Side-chain substitutions in a minibinder against a Clostridium phosphoesterase

The target is a phosphoesterase from Clostridium, possibly a single domain of it.

Target sequence: MRIGFISDTHNLLREEVMEEIKKCNYIIHAGDISNEETYLALKDIGNITFVRGNNDKDHWAKGLNKSEVVEIDGFKIYVVHDIKDLPKNLEDVDLVVFGHSHKYFYEEVNGVIFLNPGSCGKKRFSLPLSFAIGILEQNRIKIIKHDL

Starting binder sequence: QPRRRLLGSSSRRSRRRARRRANRGTPAGRLRRRQLREAIELLQPFFGSGPISDDQDAELRAALRAVASMGQ

In silico complex, binder last:
């Protein structure tokens, strides 16, 4: 099971990103899709969860929630655009995926992964571009960073 | 396509849910929940709308590793 983690695309779908996420069994977009064309192109791939980012305001975004819980192969994944919206009493999760800062982040605390896949869209803040691929193994999620 | 993804997930879901339930009331389970809460509290001030510096990132990672070590 492969999961594509992308965020902060801001109206730009890079060909390298599209090629890799189309190979995934599921895709998680951590928000700031920012326009309808990008939303529809990603939705057309299928098997995708979005959360609403700060710039996702138009009619196409009205059905998006600020957070989502996705369970895949028994791994519980909490998705939120802005980590400030994460409940402090969150329990029973294996992975927290967030965006907003455009900065790739990975840390693990007692079996819980905190992942920001970075931005794979327009370059901002002079930050490198990235996304991530998750491989669901028997008892863990392996995270592979893809630099752009 | 999507059918294969669903085929393996329900049995793995059941085993993982049972494991989480069995651990919930144990000292290890209580420690894990405390560590998760403390990690969230450390992360939330650092991740606003802009990037943190490399020094702030290193400091945050060191603090998170300290939280991860509190039970061992």
């Amino acid at each position: 099971m492969r999961i594509g983690f992308i965020s902060d695309t801001h109206n730009l779908l890079r060909e390298e990103v599209m090629e890799e996420i189309k190979k995934c069994n599921y895709i998680i977009h951590a928000g700031d899709i920012s326009n309808e064309e990008t939303y529809l192109a990603l939705k057309d791939i299928g098997n995708i969860t979005f959360v609403r980012g700060n710039n996702d305001k138009d009619h196409w975004a009205k059905g998006l929630n600020k957070s989502e819980v996705v369970e895949i192969d028994g791994f519980k994944i909490y998705v939120v655009h802005d980590i400030k919206d994460l409940p402090k009493n969150l329990e029973d999760v294996d992975l927290v995926v967030f965006g907003h800062s455009h900065k790739y982040f990975y840390e693990e605390v007692n079996g819980v992964i905190f992942l920001n896949p970075g931005s794979c869209g327009k370059k901002r803040f002079s930050l490198p571009l990235s996304f991530a691929i998750g491989i669901l193994e028997q008892n863990r999620i392996k995270i592979i960073k893809h630099d752009l | 396509q999507p059918r294969r993804r669903l085929l393996g997930s329900s049995s793995r879901r059941s085993r993982r849910r049972a494991r989480r339930r069995a651990n919930r009331g144990t000292p290890a389970g209580r420690l894990r929940r405390r560590q998760l809460r403390e990690a969230i509290e450390l992360l939330q001030p650092f991740f606003g709308s802009g990037p943190i510096s490399d020094d702030q990132d290193a400091e945050l990672r060191a603090a998170l590793r300290a939280v991860a070590s509190m039970g061992q």

All structures and binding outcomes here are computed predictions, with no experimental measurements behind them.

Step 1. Changing binder Arg13 to Tyr renders the design neither more nor less potent in predicted binding. Both side chains, in helix 1, lie against target Glu71 and Gly74. Tyrosine adds a hydrogen bond to Glu71, but binder Arg17 and Arg20 lose their salt bridges to it, which may cancel the gain. The starting design remains the parent sequence, on which the next substitution is made.

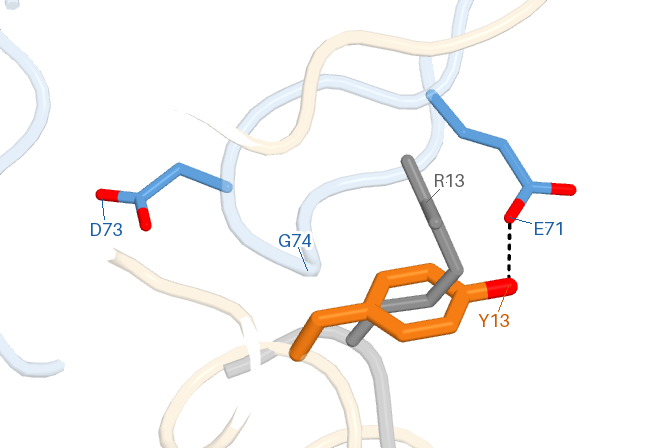
Arg13 to Tyr, with the old side chain gray, the new one orange, and target Glu71, Asp73 and Gly74 blue. Each close-up shows one of several predicted models, with close polar atoms joined by dashes; only those that persist from model to model count as bonds in the text.

Step 2. The predicted effect of Glu38 to Leu on binding is favorable. Neither residue at this helix 2 position touches the target steadily, so the contacts do not explain the gain. Leu38 is carried forward.

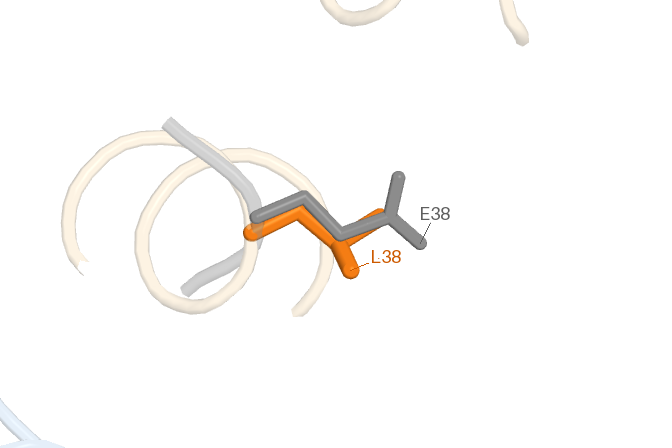
Glu38 to Leu, with no target residue near enough to draw.

Step 3. Taken alone, Arg13 to Ala may well tighten predicted binding. The small side chain rests against target Asp73 instead of Glu71 and Gly74, and binder Arg17 now leans on Glu71. Removing bulk may let helix 1 settle better, although binder Arg4 and Ser9 each lose a contact. Ala13 is kept.

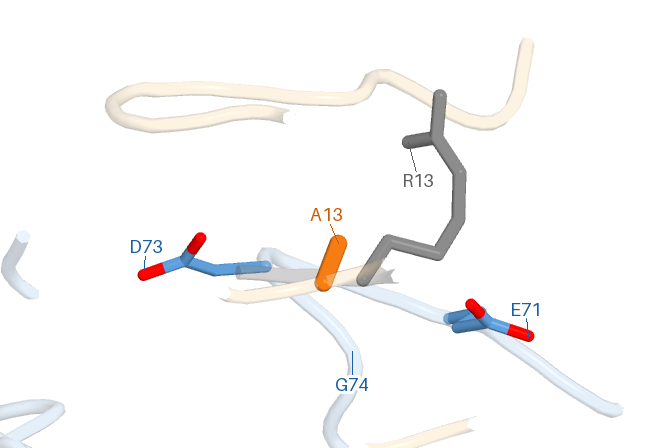
Arg13 to Ala, beside target Glu71, Asp73 and Gly74.

Step 4. The computed affinity of the Ser9 to Asn variant probably stays level with that of the parent sequence. This loop position goes from no lasting contact to a backbone hydrogen bond with target Asp73, while binder Asp57 loses its salt bridge to target Lys103. Ser9 stays.

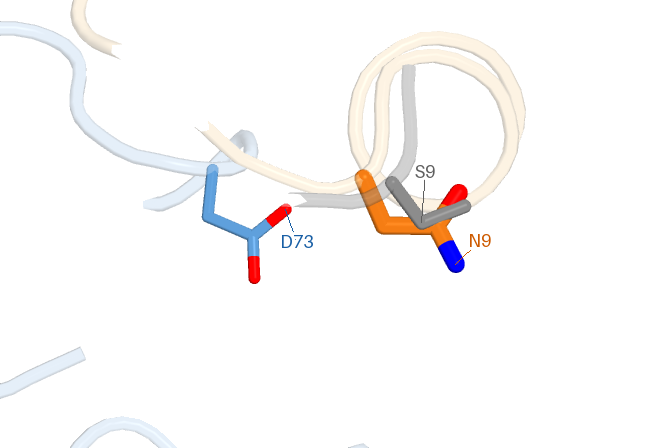
Ser9 to Asn, beside target Asp73.

Step 5. With Arg5 to Met in place, the modelled binder plausibly holds the target about as well as before. Arginine, on the binder's strand, only grazes target Glu71, whereas methionine lies against target Asn25, Tyr26 and Asn47. Lost packing at binder Ala13 and Arg17 may offset this. The substitution is dropped.

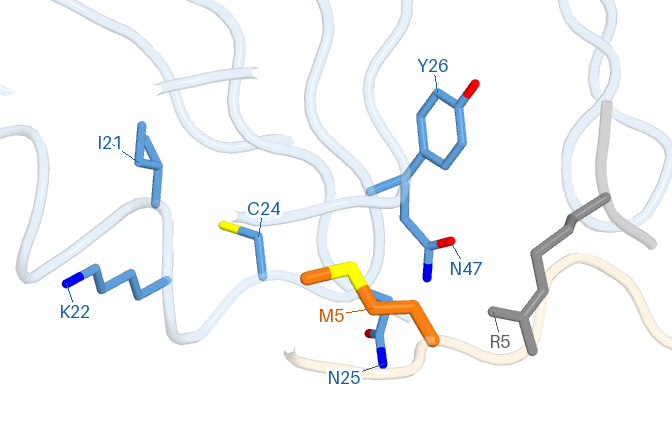
Arg5 to Met near target Asn25, Tyr26 and Asn47, with the old binder laid onto the new pose.

Step 6. Gln35 to Tyr: a far worse predicted binder. The helix 2 glutamine both touches target Asn110 and hydrogen-bonds to it. Tyrosine keeps only the touch, and nearby binder Arg32 loses its packing with Asn110 and its salt bridge to target Asp94. A flexible amide seems to suit this polar loop better than a rigid ring. Gln35 stays.

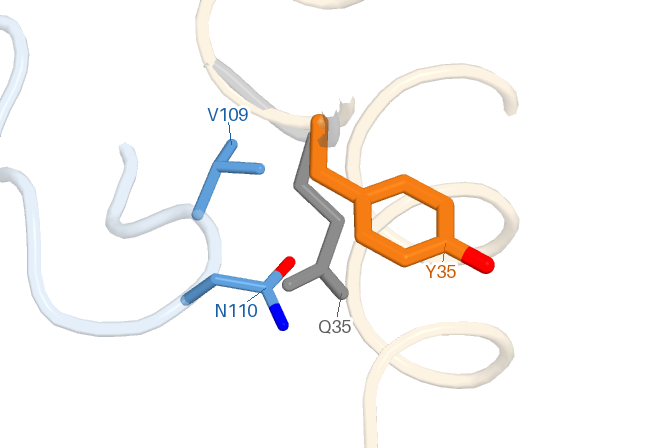
Gln35 to Tyr, beside target Val109 and Asn110.

Step 7. Ile52 to Tyr leaves the binder about equally potent in predicted binding. The loop isoleucine scarcely reaches target Lys103, while the ring lies against it. In a seemingly even trade, binder Asp57 loses its salt bridge to that lysine, and binder Pro51 leaves target Phe125 and Leu127. Ile52 is retained.

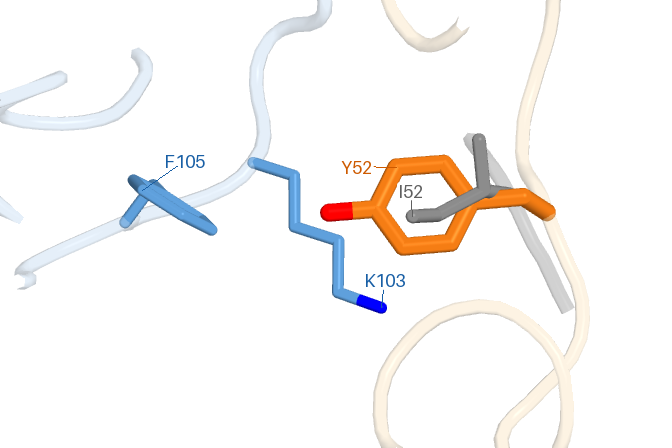
Ile52 to Tyr, beside target Lys103 and Phe105.

Step 8. The joint effect of Arg3 to Val and Gly48 to Ala on predicted binding is favorable. Both are loop positions. Val3 meets target Val69, where arginine had no steady partner, and Ala48 gives up glycine's faint contacts with target Lys84, His100 and Ser101. Binder Gln1 now bonds to the backbone of target Ser67, and binder Arg4 pairs backbone to backbone with target Val69 and Glu71. Better strand pairing is a plausible cause, though this step cannot separate the substitutions. Both are kept.

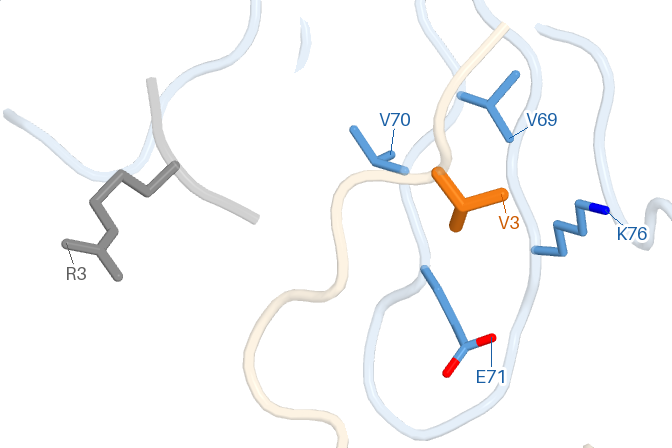
Arg3 to Val near target Val69, Val70, Glu71 and Lys76, with the old binder laid onto the new pose.

Step 9. With Leu6 to Val and Pro45 to Arg, computed affinity probably rises above that of the parent sequence. On the strand, Val6 loses leucine's contact with target Val70 but keeps those with Tyr26 and Ile72, along with the backbone bonds to target Glu71 and Asp73. Position 45, in helix 2, has no steady contact before or after. Valine favors strands and proline strains helices, so either substitution might support the binder's own structure. Both are carried forward.

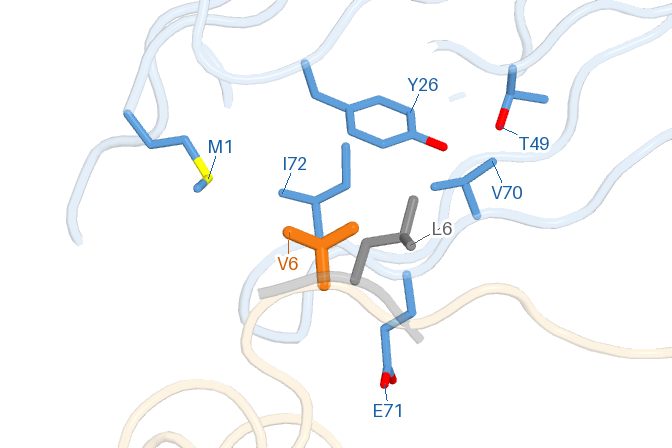
Leu6 to Val, beside target Tyr26, Val70, Glu71 and Ile72.

Step 10. With Arg17 to Lys and Leu36 to Met in place, predicted binding is plausibly worse. Lysine keeps the charge in helix 1 but loses arginine's packing and salt bridge with target Glu71, and binder Arg20 loses its bridge there too. In helix 2, Met36 retains contact with target Leu90 and Phe114 and adds Val112. The lost bridges are a reasonable suspect, but neither substitution is tested alone. Both are dropped.

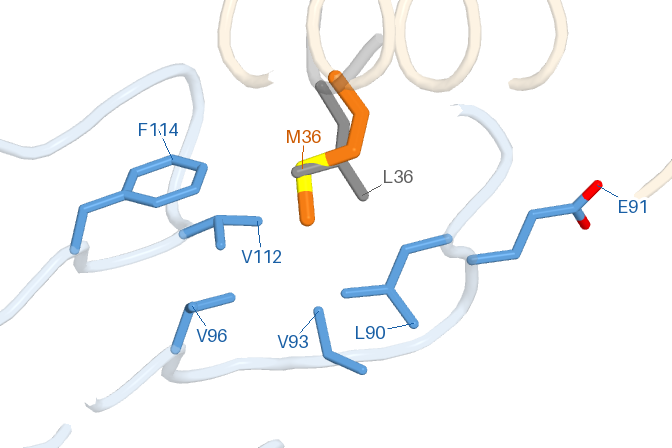
Leu36 to Met, among target Leu90, Val93, Val112 and Phe114.

Step 11. Gln44 to His: essentially no change in predicted binding. From helix 2, glutamine hydrogen-bonds to target Lys88 and to the backbone of Ile83, Lys84 and Leu86. Histidine keeps only the Leu86 bond and the packing against Lys84, so the full network appears dispensable. Gln44 stays.

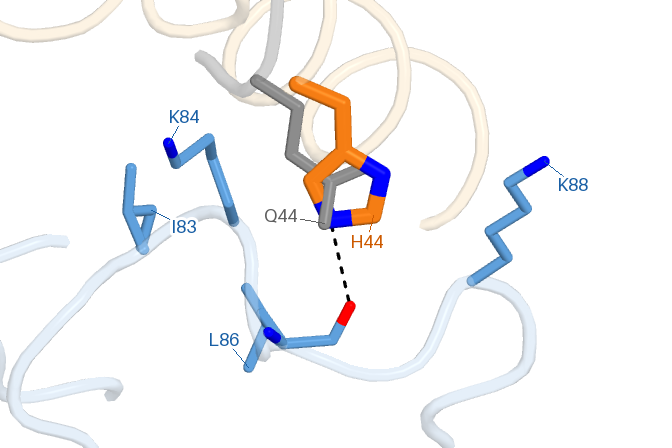
Gln44 to His, beside target Ile83, Lys84, Leu86 and Lys88.

Step 12. Val3 to Arg renders the binder less potent in predicted binding. Arginine gains a salt bridge to target Glu68 and hydrogen bonds involving target Gly63, Glu68 and Val69. However, valine's nonpolar contact with Val69 disappears, and binder Gln1 lets go of target Ser67 and Val69. This reversal isolates one substitution from step 8 and suggests that a compact hydrophobic fit is worth more here than added polar bonds. Val3 stays.

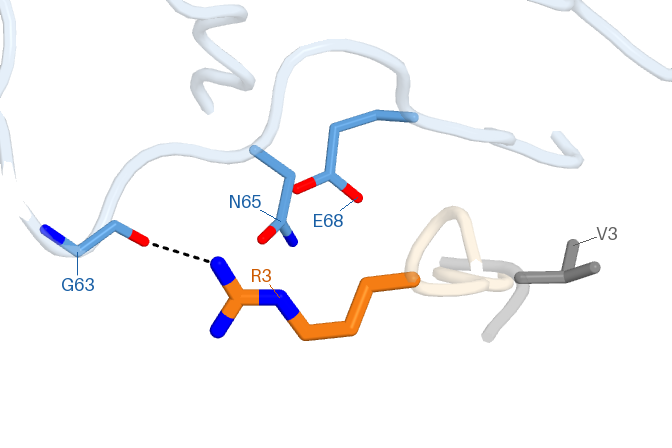
Val3 to Arg near target Gly63, Asn65 and Glu68, with the old binder laid onto the new pose.

Step 13. The predicted effect of Arg16 to Tyr on binding is detrimental. This helix 1 arginine lies across target Gly74 and Phe75 and forms a salt bridge with Asp94. Tyrosine, which cannot supply the positive charge, touches target Asn139 instead, and binder Val6 loses its backbone bond to target Asp73. Arg16 is retained.

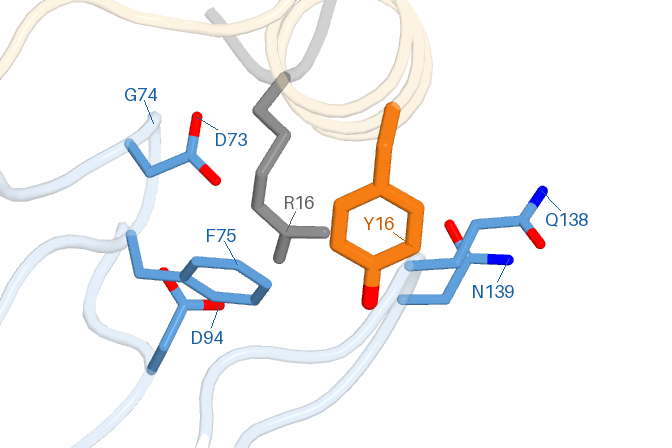
Arg16 to Tyr, among target Gly74, Phe75, Asp94 and Asn139.

Step 14. Taken together, Gln44 to His and Asp57 to Glu may well leave predicted binding as tight as that of the parent sequence. His44 keeps bonds to the backbone of target Ile83 and Leu86. In helix 3, Glu57 preserves the salt bridge to target Lys103 and also reaches Phe105. Elsewhere, binder Arg32 gains a salt bridge while Arg20 and Arg24 each lose one. Neither substitution is adopted.

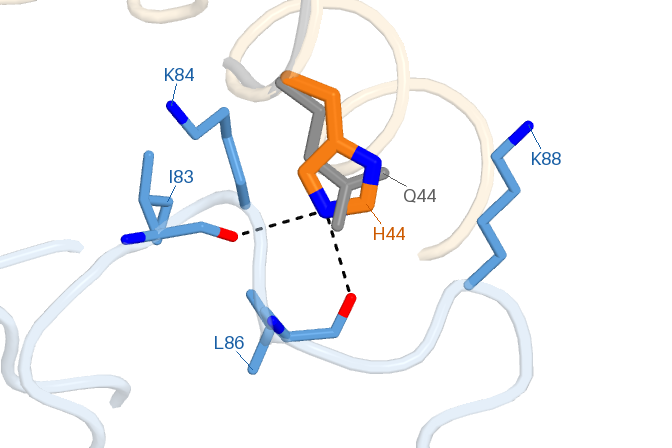
Gln44 to His in the paired variant, beside target Ile83, Lys84, Leu86 and Lys88.

Step 15. With Ala13 to Arg and Gln35 to Phe, computed affinity probably sinks far below that of the parent sequence. Binder position 13 trades target Asp73 for Gly74. Phe35 touches target Val109, Asn110 and Val112 but cannot make glutamine's hydrogen bond to Asn110. The result echoes the ring in step 6, although undoing step 3 may also contribute. Both are discarded.

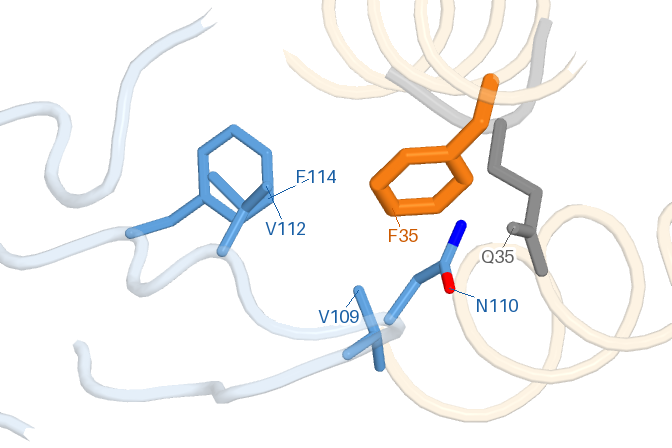
Gln35 to Phe, beside target Val109, Asn110, Val112 and Phe114.

Step 16. With Arg32 to Asn in place, the modelled binder plausibly holds the target far less well. From helix 2, arginine bonds to the backbone of both target Val93 and Asn110. Asparagine engages only Asn110, apparently being too short to span the two loops. Binder Val6 also loses its bond to target Asp73, and binder Arg20 its bridge to target Glu71. Arg32 stays.

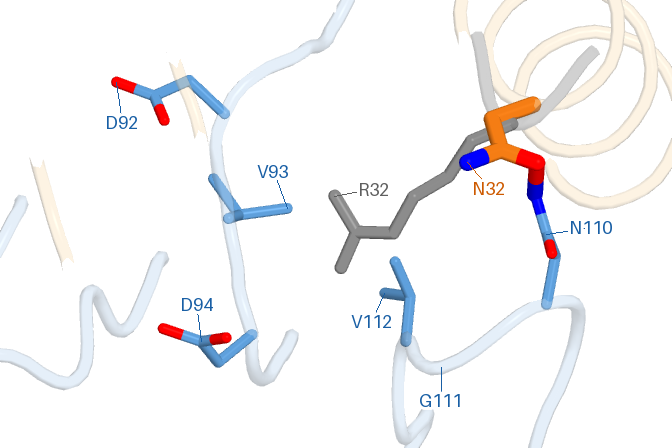
Arg32 to Asn, among target Asp92, Val93, Asp94 and Asn110.

Step 17. Ala39 to Ser: no appreciable change in predicted binding. The helix 2 alanine sits against target Val109 and Phe114, and serine keeps only Phe114. New contacts from binder Arg32 to target Asp94 and from binder Leu36 to target Val93 may compensate. Ala39 is retained.

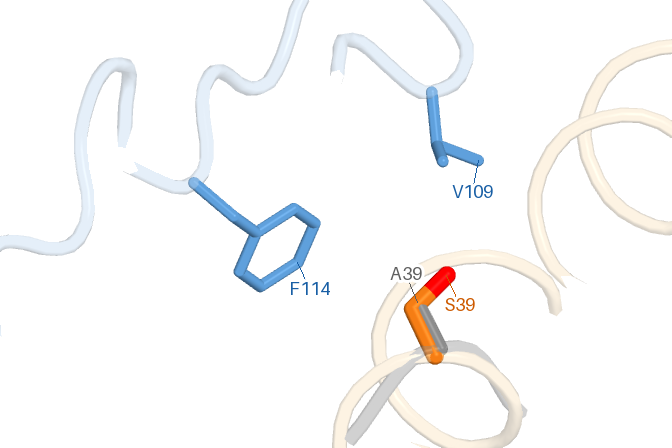
Ala39 to Ser, beside target Val109 and Phe114.

Step 18. Val6 to Leu and Ala13 to Arg together render the binder less potent in predicted binding. Leu6 touches target Val70 instead of Ile72, and the backbone bond to target Asp73 passes to binder Leu7. Arg13 returns to target Glu71 and Gly74, while binder Arg17 loses its packing with Glu71. This fits the crowding inferred in step 3, but the loss cannot be assigned to either reversal. Neither is kept.

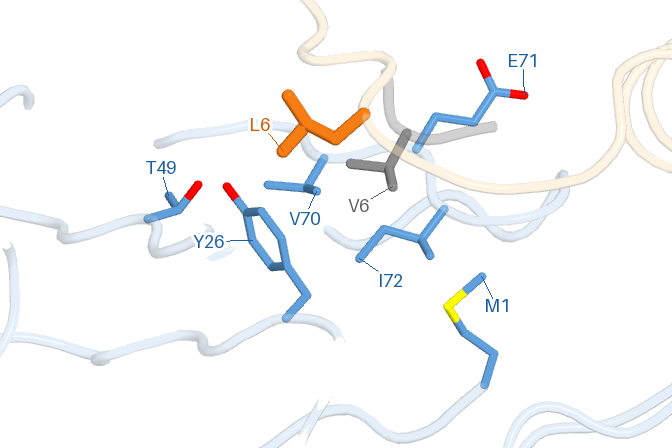
Val6 to Leu, beside target Tyr26, Val70, Glu71 and Ile72.

Step 19. The predicted effect of Arg61 to Tyr on binding is detrimental. In helix 3, tyrosine preserves the contacts with target Phe105 and Glu107 and the bond to the backbone of Tyr106, but forfeits the salt bridge to Glu107. Binder Asp57 also loses its bridge to target Lys103. Packing alone apparently cannot replace charge pairing here, and Arg61 stays.

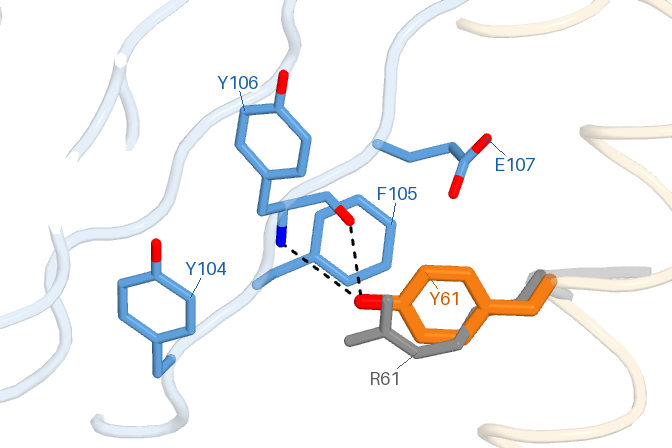
Arg61 to Tyr, beside target Tyr104, Phe105, Tyr106 and Glu107.

The best design is the parent sequence reached in step 9. It carries Arg3 to Val, Leu6 to Val, Arg13 to Ala, Glu38 to Leu, Pro45 to Arg and Gly48 to Ala. Its predicted binding is far better than that of the starting design, and its interface is modelled with confidence.

Final binder sequence: QPVRRVLGSSSRASRRRARRRANRGTPAGRLRRRQLRLAIELLQRFFASGPISDDQDAELRAALRAVASMGQ

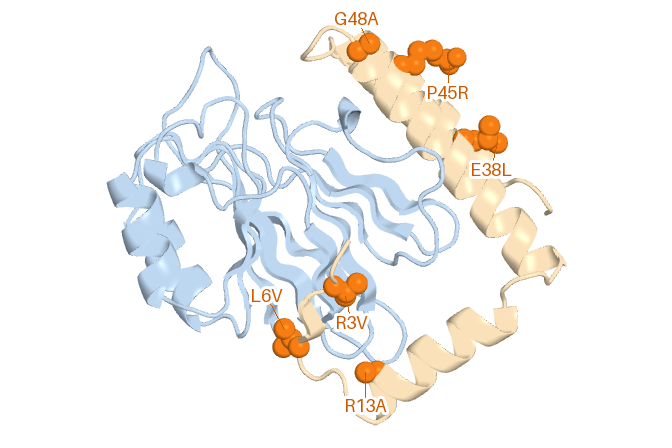
The final complex, with the target pale blue, the binder pale orange, and side chains that differ from the start as orange spheres.

Against this target, the predictions favor a short binder strand that pairs with the backbone of target Val69, Glu71 and Asp73. Valine is preferred to arginine at binder position 3, while the case for Val6 rests on paired substitutions. In helix 1, they favor a small residue at position 13, with arginines at 16, 17 and 20 facing the acidic patch of target Glu71 and Asp94.

In helix 2, the favored design reaches the target's loops with the long hydrogen-bond donor Arg32 and the amide of Gln35. Nonpolar binder Leu36, Ala39, Ile40 and Leu43 cover the surface around target Leu90 and Phe114, although positions 40 and 43 are untested. Serine is tolerated at 39 and histidine at 44, and Leu38 helps without any steady target contact. In helix 3, binder Arg61 pairs with target Glu107, and an acid at binder position 57 with target Lys103.

The predictions argue against aromatic rings at binder positions 16, 35 and 61, a short side chain at 32, and arginine at 3 or 13. The largest predicted losses accompany the replacement of binder Arg32 or Gln35, which makes their hydrogen bonds around target Asn110 the first features to preserve.